# Edits to a Minibinder for N5-Carboxyaminoimidazole Ribonucleotide Mutase

A histidine on a helix marks the centre of the site studied here, touched by several side chains of the binder at once. It belongs to N5-carboxyaminoimidazole ribonucleotide mutase, an enzyme of purine biosynthesis. Every structure and every binding effect described below was computed; nothing was measured.

Target sequence: MVISMKSEKPLVGIIMGSDSDLPVMKEAARILEEFGVPYEITIISAHRTPERAYEYAKKAEERGIEVIIAGAGGAAHLPGIIASLTVLPVIGVPIKSKALNGLDSLLSIVQMPSGIPVATVAIDNAKNAALLALRILGIKYPEIKEKLRRYMKDMKRKVEEKAKRLEEMGWERYLSE

Starting binder sequence: DLDEFEKEVKEEYKEAMNIAKIIKKKDGGDDIRAYILLEWIERTYKQTLELIKEKREKEKKEQ

Computed backbone of the complex, before any changes:
Amino acid sequence: MVISMKSEKPLVGIIMGSDSDLPVMKEAARILEEFGVPYEITIISAHRTPERAYEYAKKAEERGIEVIIAGAGGAAHLPGIIASLTVLPVIGVPIKSKALNGLDSLLSIVQMPSGIPVATVAIDNAKNAALLALRILGIKYPEIKEKLRRYMKDMKRKVEEKAKRLEEMGWERYLSE
Amino acid sequence: DLDEFEKEVKEEYKEAMNIAKIIKKKDGGDDIRAYILLEWIERTYKQTLELIKEKREKEKKEQ
């Protein structure tokens, strides 16, 4: 099966409560684009557009979405609300808040009551949310799984190259790059 | 500042409670999911207020 960014049928839904979350959440989109996985990205405010949040969660599966990535800062209830309304896996991205640096976001998301799971990544780590979505999809799509194996090999190679350069250059020259 | 942040948190709490009304309207009046969400929203709101209180106390000590 070929997965293309030109597909009109997204496999991953990236949602966020405000456009102010986009600088963080765009990193998930970049990863999905790197893997050639079709996605959509949009704003759903659970408190300002609650009927939109309800309909999104209820209709996502029939529209072909298989994983939802939901980012929220502050009173980070969007991921949990979506997770309560769908059987699809929901990955929550806590986003750094003004005064509490995202601790409030993190604690709100991870403390979902039993029965309504949200898989939660670190504060602002939308990249890992996309990588987790890809691992879920890789169970079903062998081409995604193979791209993940290559991604992991590339990470190992890049670290080994950096280590060798540091050992050869010394720390002062290395930091001047 | 912390006073403005707390005001924003209180407004988000009030608005988050509206989603429970929508779930009840769309899925019926006794949807256990709505009750579970209400408990979670209230518990996390209280936790956020406590974190704000702790931050205020820390800032007083550092002055």

That histidine is the target's His77. In the starting model, the binder's Trp40, Ile41 and Thr44, all on its second helix, met it. Trp40 also covered the target's Gly80, Met112 and Pro113. The first helix ran past the target's Ala75, Pro50 and Tyr54, and the binder's Phe5 lay against the target's Ser97, Ala99 and Leu100. All edits were made in the binder, and each mutant was compared with the reference, the best design so far.

## 1. p.Glu12Gln

Against the target, p.Glu12Gln made for an essentially unchanged binder, as predicted, and the reference stayed as it was. Glu12, on helix 1, had hydrogen-bonded to the backbone of the target's Ala75. Gln12 kept that bond and added one to the backbone of Gly73. The neutral amide evidently suited this polar stretch as well as the acid did, though the extra bond brought no clear predicted benefit.

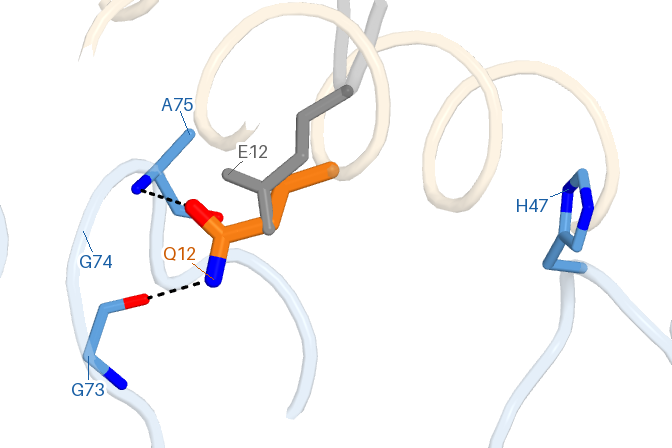
Close-up of p.Glu12Gln, with the old side chain in gray, the new one in orange and the target's His47, Gly73, Gly74 and Ala75 in blue. These views use one predicted model apiece and draw its polar contacts as dashes; the discussion ignores those that don't recur across predictions.

## 2. p.Arg33Asp and p.Leu51Phe

The predicted outcome of p.Arg33Asp with p.Leu51Phe was a large loss of binding to the target, so the reference was retained. Arg33 had made only marginal contact with the target's Ser84, whereas Leu51 had packed against Leu100, Leu103 and Asp104. The mutant could not be placed reliably, so its new contacts are unknown. Phenylalanine's greater bulk may have suited the leucine's place poorly, but the two edits were not separated.

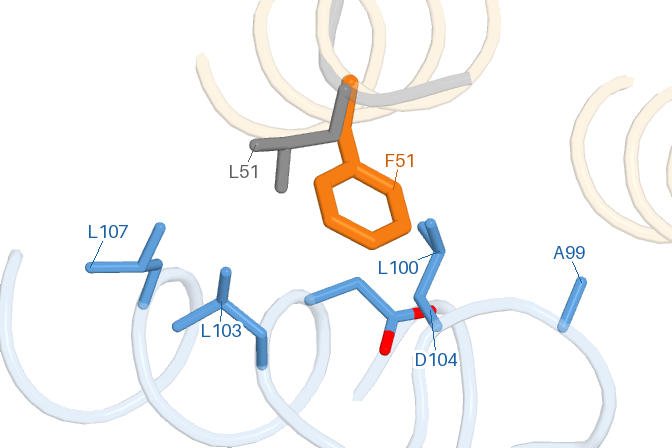
Close-up of p.Leu51Phe, laid onto the earlier design's pose, near the target's Leu100, Leu103, Asp104 and Leu107.

## 3. p.Lys26Tyr and p.Lys55Tyr

With p.Lys26Tyr and p.Lys55Tyr in place, predicted binding fell sharply, and neither edit was kept. Lys26, on helix 1, had formed a salt bridge with the target's Glu55 and packed on Tyr54; Lys55, late in helix 2, had rested on Ala99. No trustworthy pose emerged for the mutant. Tyrosine carries no positive charge to pair with Glu55, a likely cost, although the share of each edit is unknown.

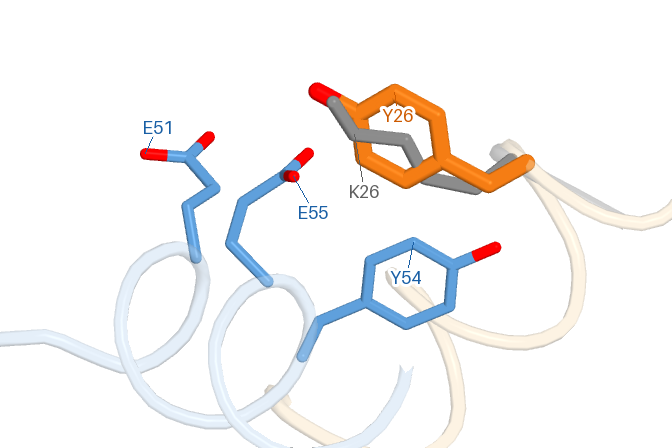
Close-up of p.Lys26Tyr beside the target's Glu51, Tyr54 and Glu55.

## 4. p.Glu15Leu and p.Trp40Asn

What p.Glu15Leu and p.Trp40Asn did to binding, by prediction, was weaken it greatly; the reference stood. Glu15 had lain against the target's His47. Trp40 had spread over His77, Gly80, Met112 and Pro113 and hydrogen-bonded to the backbone of Ser108. The mutant's placement was uncertain. Asparagine is small and polar, so it probably could not replace the broad aromatic surface, but the leucine at 15 may also have contributed.

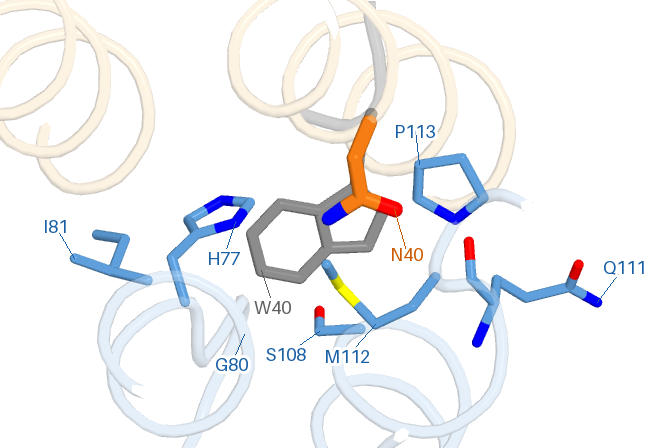
Close-up of p.Trp40Asn among the target's His77, Gly80, Ser108, Met112 and Pro113.

## 5. p.Glu15Arg, p.Ile19Thr, p.Lys26Glu and p.Leu51Tyr

The variant carrying p.Glu15Arg, p.Ile19Thr, p.Lys26Glu and p.Leu51Tyr lost much of its predicted affinity and was set aside. In the reference, Glu15 touched the target's His47, Ile19 packed on Ile81, Lys26 paired with Glu55, and Leu51 filled a space by Leu100 and Leu103. None of the replacements could be located with confidence. Glutamate at 26 would have put like charge near Glu55, one plausible contribution among four.

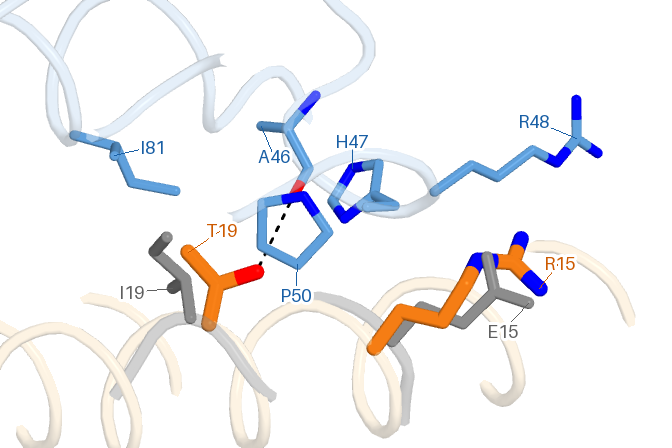
Close-up of p.Ile19Thr and p.Glu15Arg near the target's Ala46, His47, Pro50 and Ile81.

## 6. p.Glu15Pro, p.Asp27Gly, p.Thr44Glu and p.Leu51Met

Entry type: variant. Change: p.Glu15Pro, p.Asp27Gly, p.Thr44Glu and p.Leu51Met. Predicted verdict: destabilizing for binding, with the reference unchanged. Asp27 had bonded to the target's Tyr54 and formed a salt bridge with Lys58, and Thr44 had hydrogen-bonded to His77. Glu15 and Leu51 had packed on His47 and on the Leu100 region. The new pose was unclear. Proline at 15 probably disturbed helix 1, but the combination hides its separate effect.

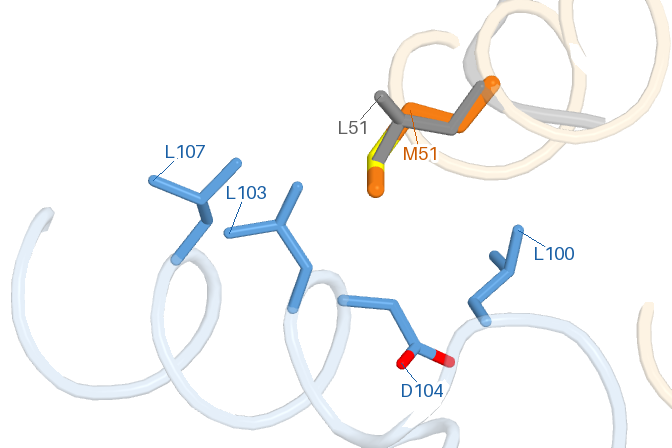
Close-up of p.Leu51Met near the target's Leu100, Leu103, Asp104 and Leu107.

## 7. p.Phe5Tyr

Against the target, p.Phe5Tyr made for a better binder in the prediction, and this mutant became the new reference. Phe5, near the start of helix 1, had packed on the target's Ser97, Ala99 and Leu100. Tyr5 kept all three contacts and gained a hydrogen bond to Asp104. The added hydroxyl, on an aromatic ring of much the same size, is the likeliest source of the gain.

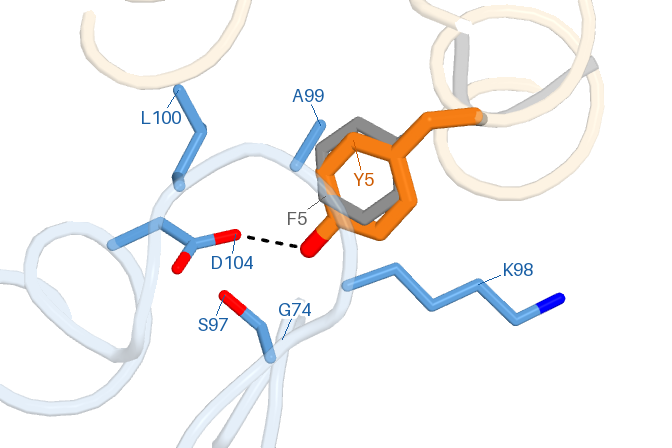
Close-up of p.Phe5Tyr with the target's Ser97, Ala99, Leu100 and Asp104.

## 8. p.Tyr5Asp, p.Ala16Leu, p.Leu37Ile and p.Ile41Gly

The predicted outcome of p.Tyr5Asp, p.Ala16Leu, p.Leu37Ile and p.Ile41Gly was a large loss of binding to the target; none was carried forward. Tyr5 had packed on Ser97, Ala99 and Leu100 and bonded to Asp104. Ala16 had touched the target's His47, Leu37 its Ser84 and Ile41 its His77. The mutant had no dependable pose. Aspartate at 5 would have swapped the ring for a negative charge near Asp104, probably unfavorable, though the other edits confound the result.

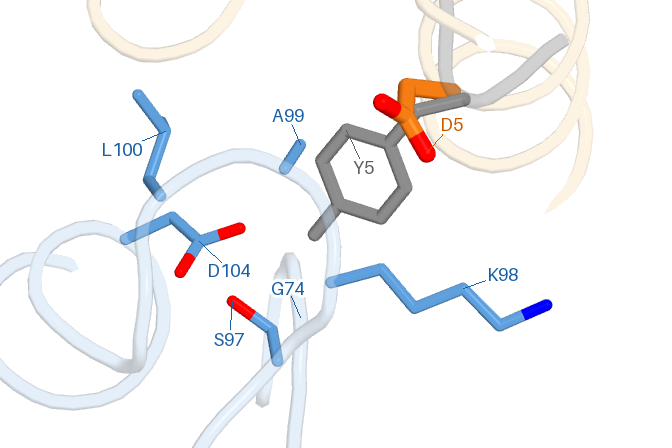
Close-up of p.Tyr5Asp near the target's Ser97, Ala99, Leu100 and Asp104.

## 9. p.Asp27Gly

With p.Asp27Gly in place, predicted binding stayed about level, and the reference was kept. Asp27, towards the end of helix 1, had hydrogen-bonded to the target's Tyr54 in the current reference. Gly27 has no side chain to do so and held no steady contact; Arg33 also lost its packing on Leu85. The contacts do not explain why these losses cost so little.

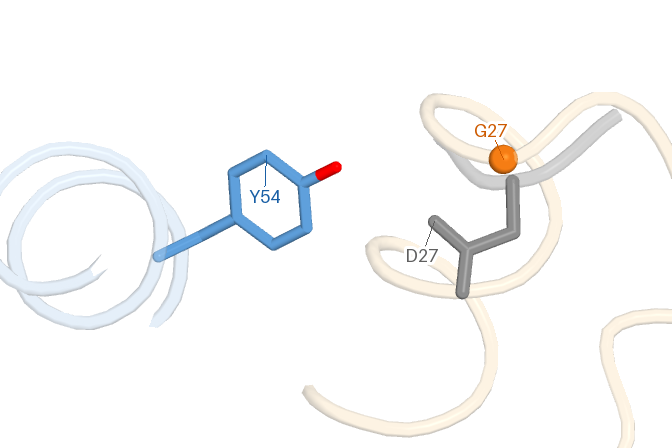
Close-up of p.Asp27Gly beside the target's Tyr54.

## 10. p.Arg33Gln

What p.Arg33Gln did to binding, by prediction, was leave it much as it was, so the reference stood. Arg33, on helix 2, had hydrogen-bonded to the backbone of the target's Ser84 and packed on Ser84 and Leu85, but lay near the like-charged Lys58. Gln33 kept the hydrogen bond and gave up the packing. Relief from the neighboring positive charge may have offset that loss.

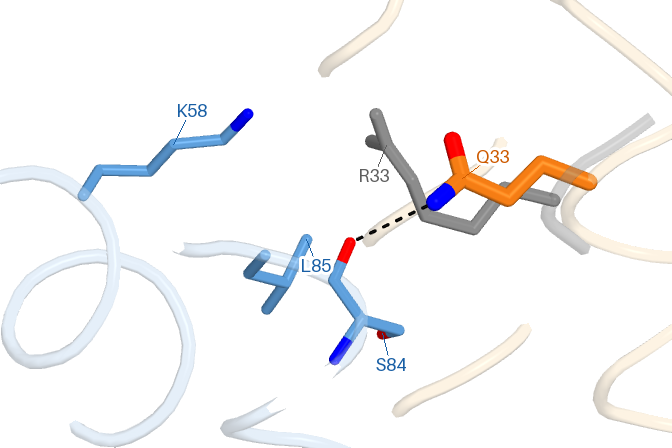
Close-up of p.Arg33Gln near the target's Lys58, Ser84 and Leu85.

## 11. p.Lys26Arg, p.Leu37Phe, p.Gln47Tyr and p.Thr48Asn

The variant with p.Lys26Arg, p.Leu37Phe, p.Gln47Tyr and p.Thr48Asn lost much of its predicted affinity, and the reference remained. Lys26 had paired with the target's Glu55, Leu37 had packed on Ser84, Gln47 had bonded to Gln111 and packed on Leu107, and Thr48 had lain against Asp104. The model gave no secure view of the replacements. Arginine preserves the positive charge at 26, so charge loss there cannot be the reason; the added aromatic bulk at 37 and 47 may have been.

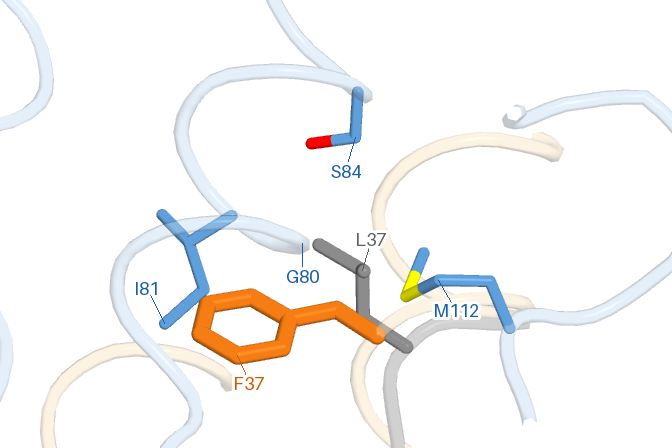
Close-up of p.Leu37Phe, laid onto the earlier design's pose, near the target's Gly80, Ile81, Ser84 and Met112.

## 12. p.Gln47Pro

Entry type: variant. Change: p.Gln47Pro. Predicted verdict: strongly destabilizing for binding; the reference was unchanged. Gln47 had hydrogen-bonded to the target's Gln111 and packed on Leu107 from within helix 2. Proline cannot make that side-chain hydrogen bond and fits poorly inside a helix. A disturbed helix 2 is therefore a likely cause, although the mutant's pose was too uncertain to show it.

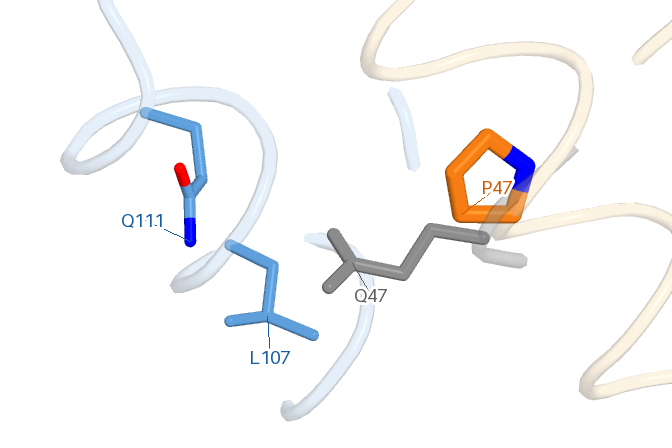
Close-up of p.Gln47Pro beside the target's Leu107 and Gln111.

## 13. p.Ile22Arg, p.Leu37Thr, p.Glu39Trp and p.Trp40Thr

Against the target, p.Ile22Arg, p.Leu37Thr, p.Glu39Trp and p.Trp40Thr made for a much worse binder in the prediction, and the reference was retained. Ile22 had packed on the target's Pro50 and Glu51, Leu37 on Ser84, and Trp40 across His77, Gly80, Met112 and Pro113. Glu39 had held no steady contact. The mutant's arrangement was unresolved. Threonine offers far less surface than tryptophan, a probable part of the loss, but not one isolated here.

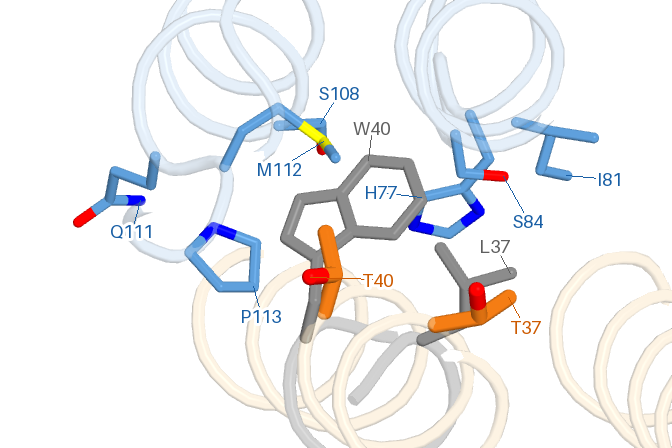
Close-up of p.Trp40Thr and p.Leu37Thr, laid onto the earlier design's pose, near the target's His77, Ser84, Met112 and Pro113.

## 14. p.Tyr5Glu, p.Arg33Lys, p.Leu51Phe and p.Ile52Met

The predicted outcome of p.Tyr5Glu, p.Arg33Lys, p.Leu51Phe and p.Ile52Met was a loss of binding to the target, and the reference stayed in place. Glu5 kept only the packing on Ala99 and sat near the like-charged Asp104, where Tyr5 had formed a hydrogen bond. Lys33 still reached the backbone of Ser84, Phe51 still packed on Leu100 and Leu103, and Met52 on Leu100. The charge clash at 5 probably hurt, but the edits came together.

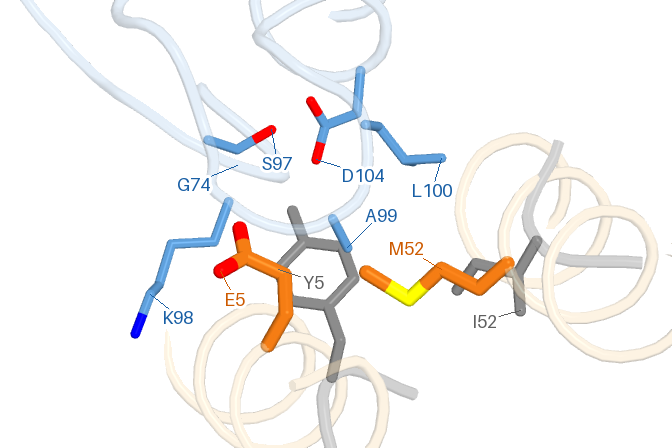
Close-up of p.Tyr5Glu and p.Ile52Met near the target's Ser97, Ala99, Leu100 and Asp104.

## 15. p.Tyr5Trp

With p.Tyr5Trp in place, predicted binding fell, and the reference kept its tyrosine. Trp5 retained the packing on the target's Ser97, Ala99 and Leu100 and the hydrogen bond to Asp104, and even added contact with Gly74. The contact list therefore does not account for the loss. The larger ring system may have fitted less comfortably.

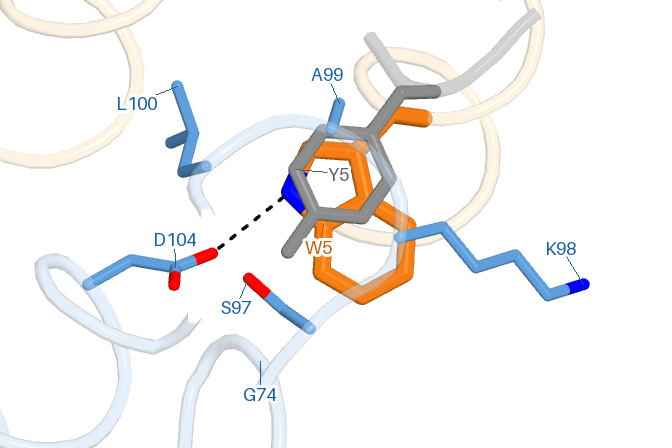
Close-up of p.Tyr5Trp with the target's Gly74, Ser97, Ala99, Leu100 and Asp104.

## 16. p.Glu12Gln, p.Glu15Asp, p.Ile36Leu and p.Thr48Ile

What p.Glu12Gln, p.Glu15Asp, p.Ile36Leu and p.Thr48Ile did to binding, by prediction, was strengthen it, and all four entered the new reference. Gln12 bonded to the backbone of the target's Gly73 and Ala75. Asp15 gained a hydrogen bond to His47 while giving up a salt bridge with Arg48. Leu36 reached Ile116 as well as Pro113, and Ile48 added Ala75 to its packing on Asp104. More nonpolar contact may have helped, but no single edit can claim the gain.

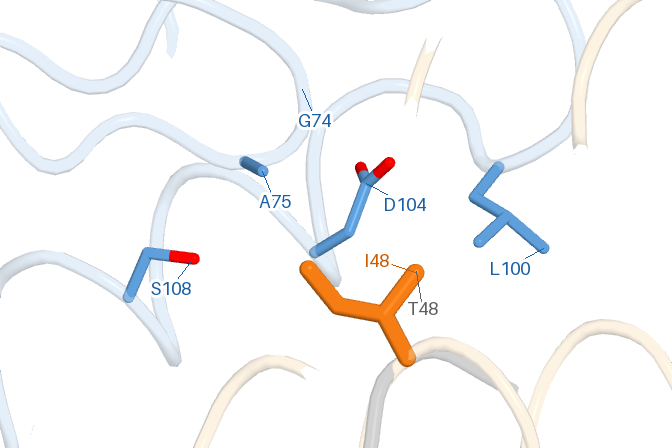
Close-up of p.Thr48Ile near the target's Gly74, Ala75, Leu100 and Asp104.

## 17. p.Asp1Ser, p.Gln12Glu, p.Ala16Phe and p.Arg33Pro

The variant with p.Asp1Ser, p.Gln12Glu, p.Ala16Phe and p.Arg33Pro lost much of its predicted affinity, leaving the reference as it was. Position 1 had no steady contact before or after. Glu12 lost the backbone bonds to the target's Gly73 and Ala75, and Pro33 lost the one to Ser84. Phe16 touched His47, Ala75 and His77, where Ala16 had met only His77. Elsewhere, the salt bridge from Glu8 to Lys98 disappeared. The bulk at 16 may have shifted the helix, though the edits remain entangled.

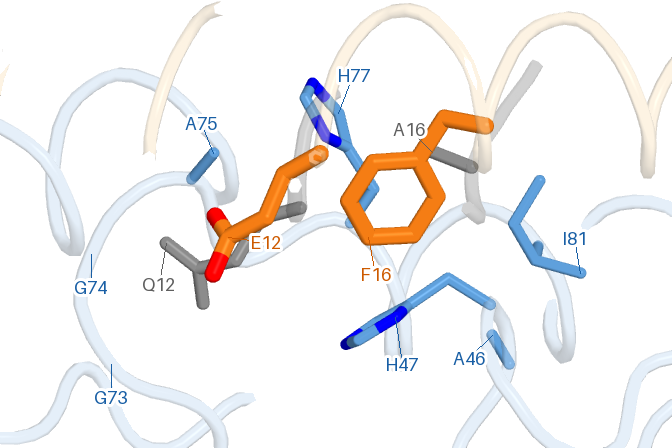
Close-up of p.Ala16Phe and p.Gln12Glu near the target's His47, Gly73, Ala75 and His77.

## 18. p.Ala16Tyr

Entry type: variant. Change: p.Ala16Tyr. Predicted verdict: strongly destabilizing for binding; the reference kept its alanine. Tyr16 made many more contacts than Ala16, packing on the target's Ala46, His47, His77 and Ile81 and bonding to the backbone of Ala75 and His77. Yet Tyr5 lost Ser97, Glu8 lost Lys98, and Gln12 lost the backbone of Gly73. The large ring probably crowded a close approach and cost contacts elsewhere.

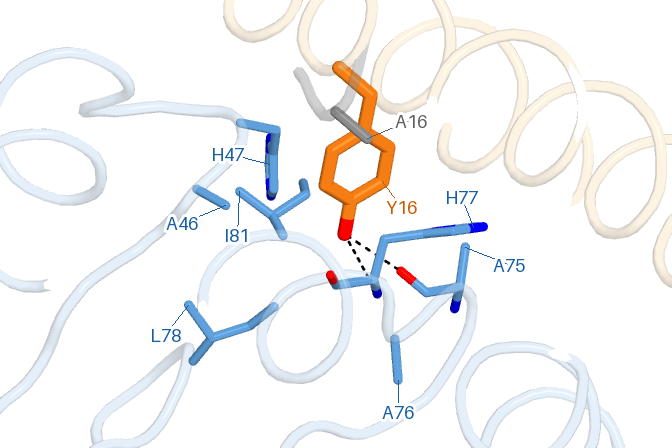
Close-up of p.Ala16Tyr among the target's Ala46, His47, Ala75, His77 and Ile81.

## 19. p.Val9Ile and p.Asp27Glu

Against the target, p.Val9Ile and p.Asp27Glu made for a better binder in the prediction, and the pair became the new reference. Val9 had only grazed Ala75; Ile9 packed on the target's Gly74 and Ala75. Glu27 kept the hydrogen bond to Tyr54, packed on that ring and formed a salt bridge with Lys58. Longer side chains at both positions plausibly explain the added contacts, but the gain cannot be divided between them.

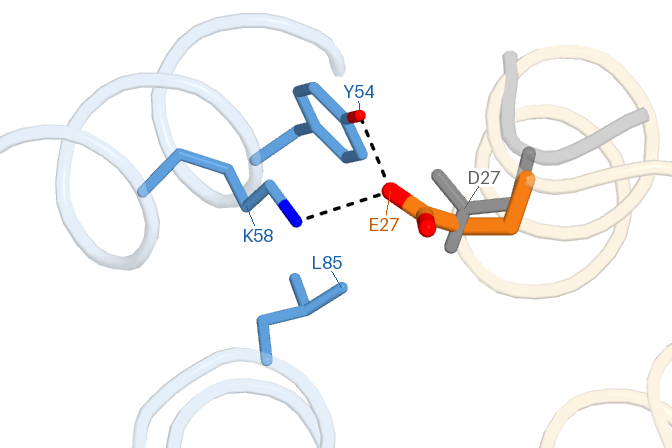
Close-up of p.Asp27Glu near the target's Tyr54, Lys58 and Leu85.

## The final design

The mutant carrying p.Val9Ile and p.Asp27Glu was the best overall, with predicted binding far better than the starting design's. It also retained p.Phe5Tyr, p.Glu12Gln, p.Glu15Asp, p.Ile36Leu and p.Thr48Ile.

Final binder sequence: DLDEYEKEIKEQYKDAMNIAKIIKKKEGGDDIRAYLLLEWIERTYKQILELIKEKREKEKKEQ

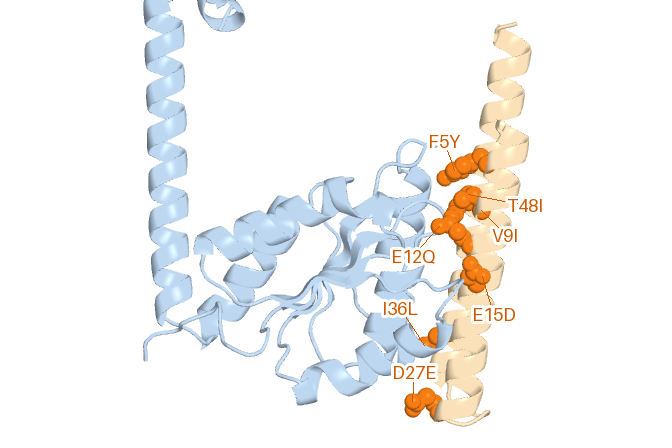
The whole final complex, with the target in pale blue, the binder in pale orange and the side chains that differ from the start shown as orange spheres.

## What this target wants from a binder

The predictions favored a tyrosine at binder position 5, where a ring could lie on the target's Ser97, Ala99 and Leu100 while its hydroxyl bonded to Asp104. Phenylalanine lacked that bond, tryptophan was worse despite keeping it, and the acids appeared only in losing combinations.

Position 16 favored a small residue: tyrosine alone was very costly, and leucine and phenylalanine fared no better within groups. Around the target's His77, Trp40 supplied a broad aromatic surface; both groups that replaced it lost heavily, though neither isolated it. Leu51 likewise appeared best left alone, with the same reservation.

Nonpolar side chains at 9, 36 and 48 accompanied gains, as did glutamine at 12 and aspartate at 15, but all within combinations. Glutamine at 12 was neutral by itself. At 27, a glutamate able to reach the target's Tyr54 and Lys58 came with a gain, while glycine was tolerated. Position 33 accepted glutamine without real change.

The clearest things to avoid were proline at 47 within helix 2 and bulk at 16. Negative charge near the target's Asp104 or Glu55 also looked unwise, though it was never tested alone.